The binder covers a patch of strands and loops on a cupin domain-containing protein from Candidatus Methanoperedens nitroreducens, where prolines and other nonpolar residues lie among charged ones. The binder is a nanobody, numbered here sequentially along its chain, as is the target. All structures and binding effects are predictions from modelled interfaces, and none is measured.

Target sequence: MIEMKDALQTAPTVYTLLMENDRVRVLDVRVKPGEKVAMHAHPDHVAYVLGGQRLKFTSKDGKSKEYELKAGQVLWIEAGPHSVENISKVEAHVIMVELKPLIRPEIL

Starting nanobody: QVQLQESGGGLVQAGGSLRLSCAASGSSRPFYYMGWYRQAPGKQREFVAISWGYYTDYAGSVKGRFTISRDNAKNTVYLQMNSLEPEDTAVYYCNVYYSGRDYWGQGTQVTVSA

The two are predicted to dock like this:
């Protein structure tokens, strides 16, 4: 059975809670040069990049992709599991806004 | 293309139990948001349960009696329904939220007799 582990539980030194309500959870993310973060999952989220150079993300199926980070960058990232490695010599610093699911009476 | 197939519905006496299953396809990765809704005759479809990552949430009317679970390797979500009551009678729909859209199964009938 494959479990989707939470980021704060998996990597409490990487993810710091900034605020949370019934709509969002906002995390400060800091990944040190060379640091590897074990597989964990996020809901749909916005990432606002404050700093860093290059991260390697590995998805659950084992496929990896490298991303160039630029300060001021804003990204939409779909929910799912991944692991992360900072493959550069610059700390990655991201503000992450996780969206909570909408649990509403069905209005079609 | 996301496809959902429910199974496990049927007729049961009050106080009984049923386990619903929903096999999801259309993605090589596990779906993050998987859940159950239901629609009784003459009523709007209502939320029952959702599994999202490590979390689960339930409608108040089923909390403590129903348990959602999932098998990510099979991309399958389950609903264990215990202590069933006649008011649980409904068509139960599997739901996946994926890439900005809600997907629905065809539904499975659950009928609870007094």
């Amino acid at each position: 059975m494959i479990e989707m582990k939470d980021a704060l539980q998996t990597a409490p030194t990487v993810y710091t809670l900034l605020m949370e309500n019934d709509r969002v959870r906002v995390l400060d993310v800091r990944v040190k040069p060379g640091e590897k973060v074990a597989m964990h999952a996020h809901p749909d989220h916005v990432a606002y990049v404050l700093g860093g150079q290059r991260l390697k993300f590995t998805s659950k199926d084992g496929k990896s992709k490298e991303y160039e980070l630029k300060a001021g960058q804003v990204l939409w990232i779909e929910a799912g599991p991944h692991s992360v490695e900072n493959i550069s010599k610059v700390e990655a610093h991201v503000i992450m806004v996780e969206l909570k699911p909408l649990i509403r009476p069905e209005i079609l | 293309q996301v496809q959902l197939q429910e199974s496990g519905g049927g007729l049961v006496q009050a106080g009984g139990s049923l386990r619903l299953s929903c096999a999801a396809s259309g993605s090589s990765r596990p779906f993050y948001y998987m859940g159950w809704y239901r629609q009784a005759p003459g009523k709007q479809r209502e939320f029952v349960a959702i599994s999202w990552g490590y979390y689960t949430d339930y409608a108040g009317s089923v909390k403590g009696r129903f348990t959602i679970s999932r098998d990510n390797a099979k991309n399958t979500v389950y609903l264990q329904m215990n202590s069933l009551e006649p008011e649980d009678t409904a068509v139960y729909y599997c739901n996946v939220y994926y890439s900005g859209r809600d997907y629905w199964g065809q539904g499975t009938q659950v009928t609870v007799s007094a």

At the outset, the nanobody's CDR1 and CDR2 loops cover the target's Met4, Ala41 to Asp44, Ala79 and Pro101. CDR3 reaches the target's Glu78, and the framework meets its Ile2, Ile103 and Glu106. Each mutant carries substitutions in the nanobody and is compared with the parent sequence, the best design up to that point.

## Two aromatic exchanges

How would Tyr32Phe+Trp52His change the interaction with the target? It is predicted to weaken it greatly. In the parent, Tyr32 of CDR1 lies against the target's Met4, Ala41, His42, Pro43 and Ala79, while Trp52 of CDR2 covers the target's Pro43, Lys100 and Pro101. The mutant has no reliable bound position. Phenylalanine lacks the hydroxyl and histidine is smaller and more polar than tryptophan, so either could be responsible.

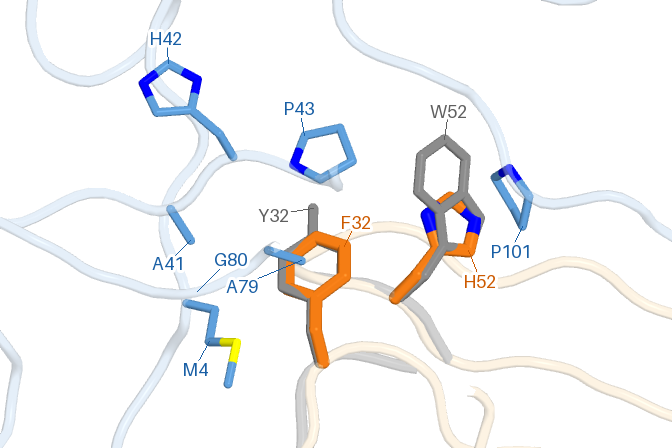
Tyr32Phe+Trp52His overlaid on the parent pose, with old side chains gray, new ones orange and target residues, including Met4, Pro43 and Pro101, blue. Throughout, dashed lines are the polar contacts of just the one model drawn; a bond that most other predictions lack is treated as absent in the text.

## A run of CDR1 positions

Would Pro30Tyr+Phe31Met+Tyr32Met bind more weakly than the parent, or more strongly? Much more weakly, the prediction says. The binder's Pro30 rests on the target's Met4, which Phe31 only grazes, and the mutant cannot be placed with confidence. Losing both a rigid proline and the flat ring of Tyr32 may leave the loop poorly shaped for this surface.

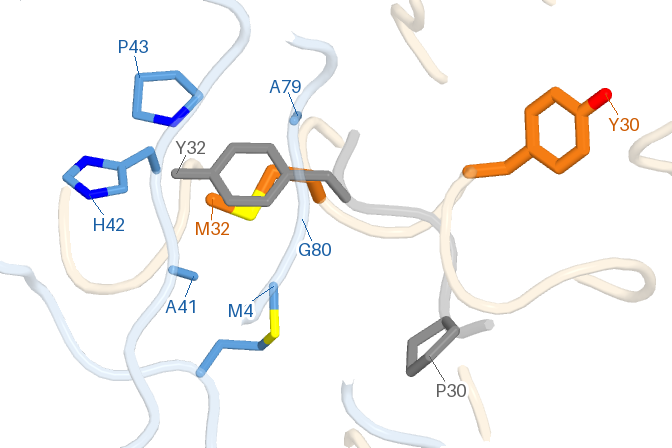
Tyr32Met and Pro30Tyr near the target's Met4, Pro43 and Ala79.

## Aliphatic chains at 31 and 52

What does Phe31Ile+Trp52Met do to predicted affinity? It lowers it sharply, and the binding mode becomes uncertain. The binder's Phe31 has little contact to lose, which casts suspicion on position 52. Aromatic faces sit well against proline rings, and a thin methionine probably cannot cover the target's Pro43 and Pro101 as tryptophan does.

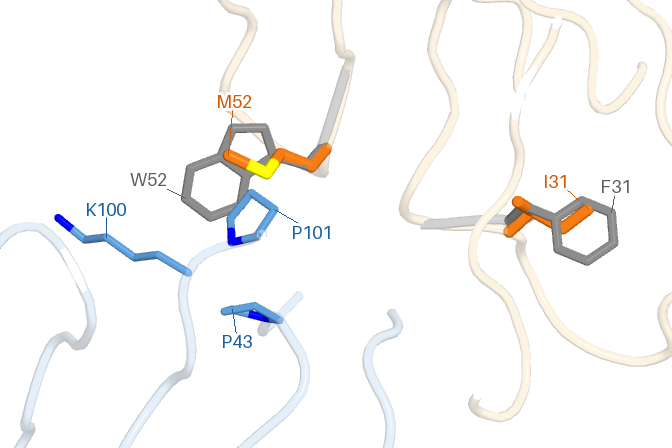
Trp52Met+Phe31Ile overlaid on the parent pose, by the target's Pro43, Lys100 and Pro101.

## Polar residues in CDR1

Does Pro30Gln+Tyr32Thr hold the target more tightly? Seemingly not; its predicted grip loosens a great deal, and no dependable complex emerges. Both original residues touch the target's nonpolar Met4. Glutamine brings an amide to that greasy surface, and threonine is probably too short to span the area Tyr32 covers.

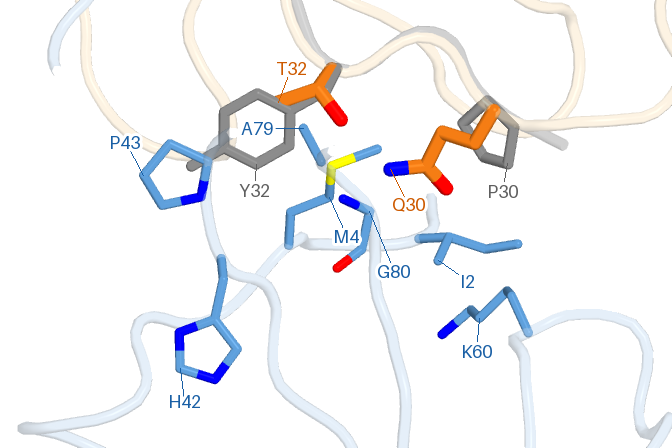
Tyr32Thr+Pro30Gln overlaid on the parent pose, near the target's Met4, Pro43 and Ala79.

## CDR1 together with CDR3

Is predicted binding lower or higher after Tyr32Gln+Tyr97Phe+Ser99Asp? Far lower, with no trustworthy pose. In CDR3 of the parent, Tyr97 brushes the target's Asp44 and Ser99 hydrogen-bonds to the target's Glu78. Aspartate would set one negative charge beside another, a plausible penalty on top of losing the Tyr32 ring.

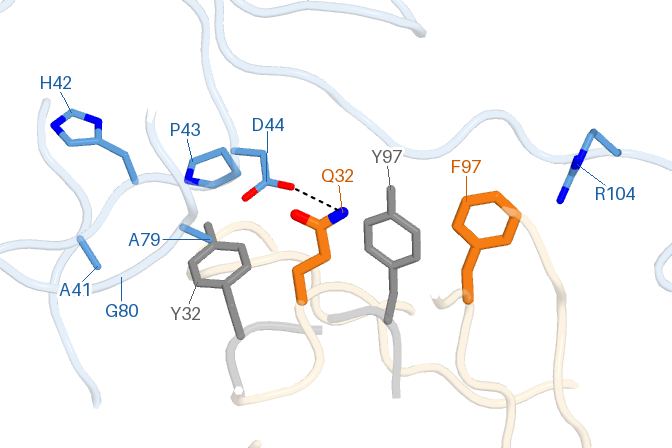
Tyr32Gln and Tyr97Phe near the target's Pro43, Asp44 and Ala79.

## Positions 33 and 52

Does Tyr33Asn+Trp52Ile leave binding intact? No, it is predicted to impair it severely. The binder's Tyr33, in CDR1, lies against the target's Pro43, Ala79 and Pro101 and hydrogen-bonds to the backbone of its Asp44. The mutant finds no clear seat, perhaps because both rings over the target's prolines are gone and asparagine is too short to keep the bond.

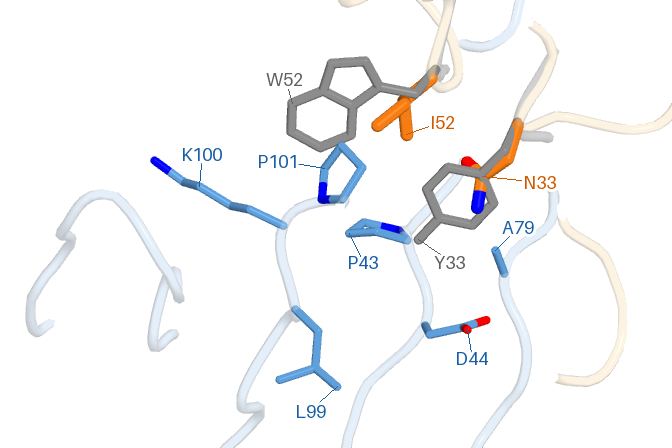
Tyr33Asn+Trp52Ile overlaid on the parent pose, by the target's Pro43, Asp44 and Pro101.

## Rings at 31, 33 and 50

How would Phe31Thr+Tyr33His+Ile50Trp alter the interaction? The model expects it to weaken markedly and offers no firm arrangement. The binder's Ile50, in CDR2, shares the target's Pro101 with Tyr33. Tryptophan may crowd that spot, while histidine has less reach than tyrosine toward the target's Asp44 backbone.

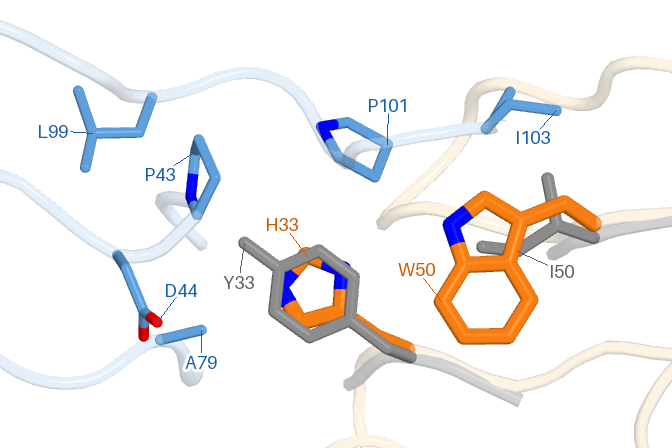
Tyr33His and Ile50Trp overlaid on the parent pose, near the target's Asp44, Pro101 and Ile103.

## Histidine at 32

Would Phe31Leu+Tyr32His+Ile50Phe be a weaker binder or a stronger one? Most likely far weaker, by prediction, and its placement is unresolved. Histidine keeps a ring at position 32, but a smaller, more polar one that may suit the target's Met4 and Ala79 poorly. Phenylalanine also adds bulk where Ile50 meets the target's Pro101.

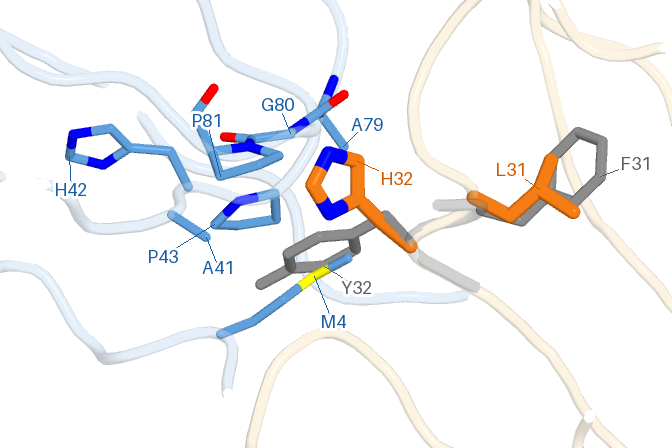
Tyr32His and Phe31Leu overlaid on the parent pose, near the target's Met4, His42 and Ala79.

## Larger side chains in CDR2

What does Tyr32Phe+Ile50Trp+Gly53Tyr do to affinity? The computed affinity falls steeply, with no convincing bound structure. The binder's Gly53 just skims the target's Met4, so two large rings in CDR2 could overfill the interface. Phenylalanine at 32 appears again, but with these companions the worth of the tyrosine hydroxyl stays unknown.

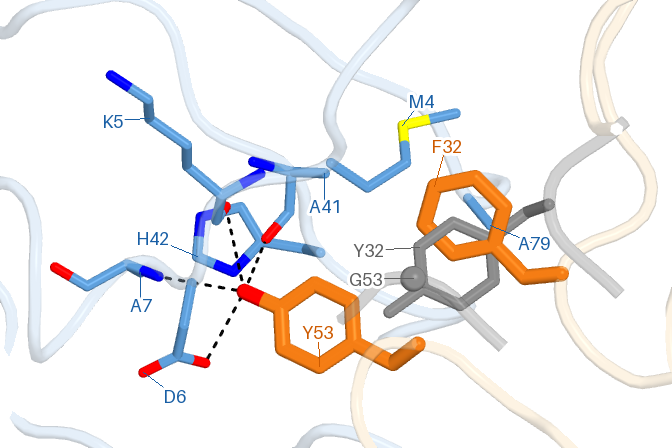
Tyr32Phe and Gly53Tyr near the target's Met4, Lys5 and His42.

## Positions 29 and 32

Does Arg29Tyr+Tyr32Leu grip the target more firmly? Apparently not; the modelled hold is much looser and the pose indeterminate. The binder's Arg29 makes only glancing contact with the target's Ser59, so Tyr32 is the likelier loss. Leucine is hydrophobic but not flat, which suggests that shape matters here too.

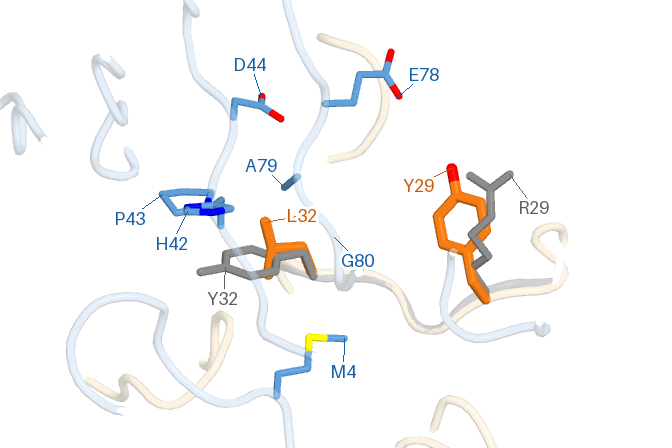
Tyr32Leu+Arg29Tyr overlaid on the parent pose, near the target's Met4, Pro43 and Ala79.

## Positions 30, 32 and 50

Is binding lower or higher with Pro30Phe+Tyr32Asn+Ile50Leu? It is predicted to be much lower, and no pose is credible. Leucine is a modest change beside the target's Pro101. Asparagine gives up the broad Tyr32 surface, and a new ring at 30 apparently cannot compensate near the target's Met4.

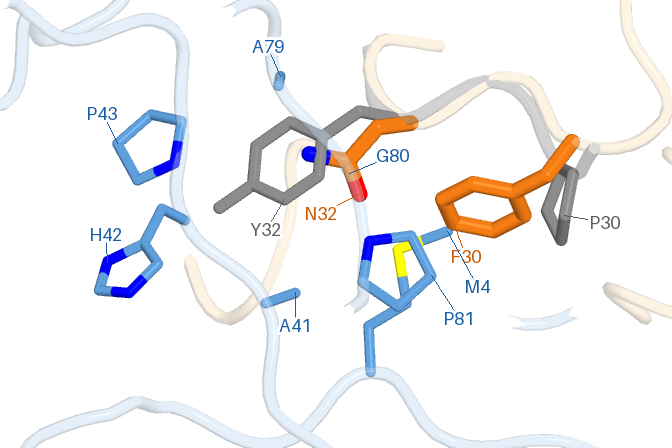
Tyr32Asn and Pro30Phe overlaid on the parent pose, near the target's Met4, Pro43 and Pro81.

## Branched chains at 30 and 54

Does Pro30Leu+Tyr54Val preserve binding? Yes, and it is predicted to improve it. The binder's Leu30 keeps proline's contact with the target's Met4 and also reaches its Pro81. In CDR2, Tyr54 lies along the target's Glu3 and Gln9, with a backbone hydrogen bond to Met4; Val54 gives these up and sits against the target's Lys5 and Asp6. Added nonpolar contact may outweigh the lost bond, though neither substitution is tested alone. This mutant becomes the parent sequence.

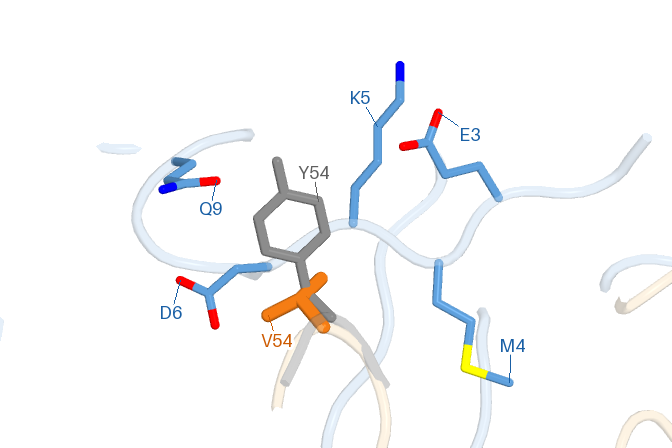
Tyr54Val beside the target's Glu3, Met4, Lys5, Asp6 and Gln9.

## Two tyrosines

How would Tyr33Ser+Tyr98Ile affect the interaction? It would weaken it drastically, according to the model, leaving the pose in doubt. In this parent, Tyr33 contacts the target's Pro43, Asp44 and Ala79 and keeps its backbone hydrogen bond, whereas Tyr98 of CDR3 hardly reaches the target's Glu78. Serine retains a hydroxyl but probably cannot deliver it to the same place.

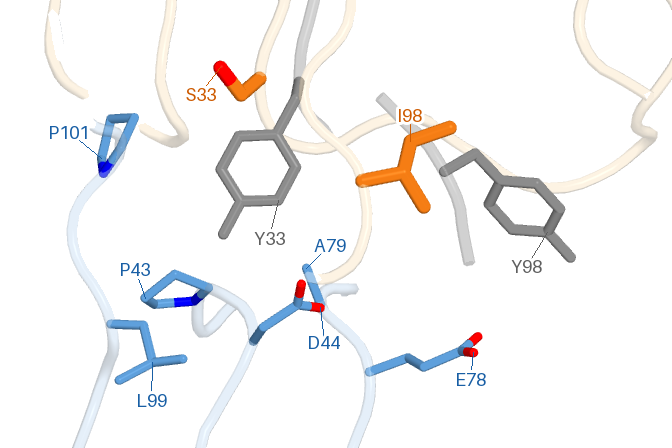
Tyr33Ser+Tyr98Ile near the target's Pro43, Asp44, Glu78 and Ala79.

## Positions 30 and 99

Would Leu30Pro+Ser99Gln bind more weakly or more strongly than the parent? More weakly, the prediction indicates. The restored proline touches the target's Met4 but no longer its Pro81. Gln99 leans on the target's Glu78 without serine's hydrogen bond, and the binder's Tyr33 stops nestling against the target's Asp44. Any of these losses could contribute.

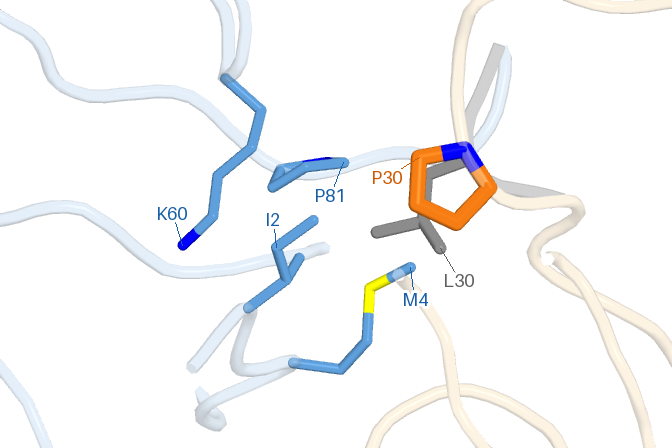
Leu30Pro near the target's Ile2, Met4 and Pro81.

## Glycines at 32 and 99

What does Tyr32Gly+Asp57Leu+Ser99Gly do to predicted affinity? It cuts it heavily, and the complex loses any well-defined arrangement. The glycines remove the Tyr32 ring and the hydroxyl that bonds to the target's Glu78, and may loosen both loops. Leucine could suit the target's Ile103, which Asp57 of CDR2 touches, but any benefit is hidden.

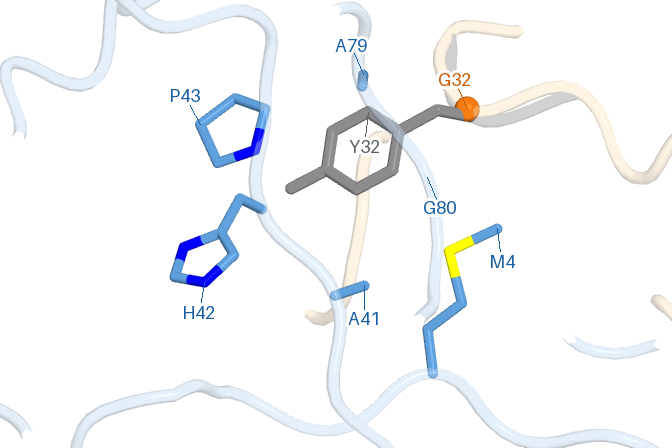
Tyr32Gly overlaid on the parent pose, by the target's Met4, His42, Pro43 and Ala79.

## Positions 53, 54 and 100

Does Gly53Leu+Val54Met+Gly100Thr hold on more tightly? Seemingly yes, by a large predicted margin. Where glycine only skims the target's Met4, Leu53 presses against Met4, His42 and Pro43. The binder's Met54 keeps valine's contacts with the target's Lys5 and Asp6 and adds Met4. In CDR3, Thr100 meets the target's Trp76, where glycine has no lasting contact.

The neighbors adjust too. The binder's Tyr32 leaves the target's Ala41, His42 and Pro43 for Gly80 and Pro81, and its Tyr97 gains a hydrogen bond to the target's Asp44. Fuller coverage of nonpolar surface is a plausible explanation, but the credit cannot be divided among the substitutions. All three are carried forward.

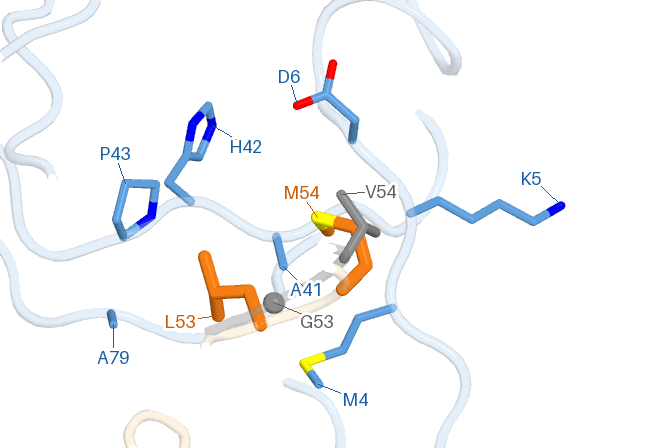
Val54Met and Gly53Leu near the target's Met4, Lys5, Asp6, His42 and Pro43.

## The resulting nanobody

The best design overall is Pro30Leu+Gly53Leu+Tyr54Met+Gly100Thr relative to the start. It is predicted to bind far better, with moderate confidence in its modelled interface. In that model, its Leu30 rests against the target's Ile2.

Final sequence: QVQLQESGGGLVQAGGSLRLSCAASGSSRLFYYMGWYRQAPGKQREFVAISWLMYTDYAGSVKGRFTISRDNAKNTVYLQMNSLEPEDTAVYYCNVYYSTRDYWGQGTQVTVSA

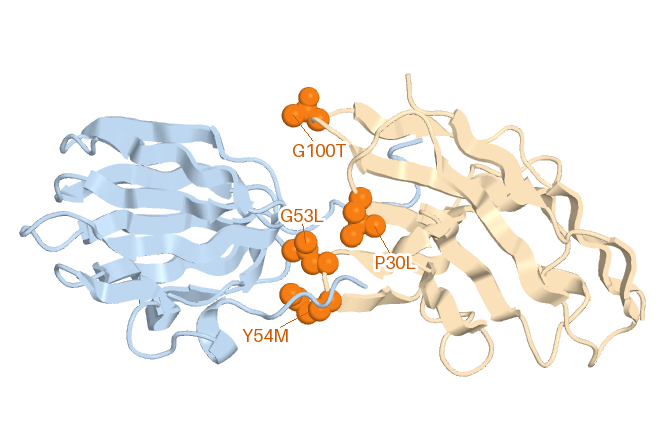
The final complex, with the target pale blue, the binder pale orange and the side chains that differ from the start as orange spheres.

## What this target wants

The predictions favor an aromatic core on the binder: Tyr32 against the target's Met4 and Ala79 to Pro81, Tyr33 bonding to its Asp44 backbone, and Trp52 across its Pro43, Lys100 and Pro101. Every mutant replacing one of these fares far worse, although each carries other substitutions too. The binder's Ile50 and framework Phe47 extend the nonpolar contact to the target's Pro101 and Ile103.

Around that core, the predictions favor medium-sized nonpolar chains near the target's amino terminus, namely leucine at 30 and 53 and methionine at 54, along with threonine at 100 beside the target's Trp76. The best design also offers hydroxyls to the target's acids: Tyr55 to Asp6, Tyr97 to Asp44 and Ser99 to Glu78.

Above all, the predictions argue against replacing the core rings, even with other aromatics. Bulky rings at 50 or 53 and replacements for Ser99 also look unpromising, though that evidence is entangled with other substitutions.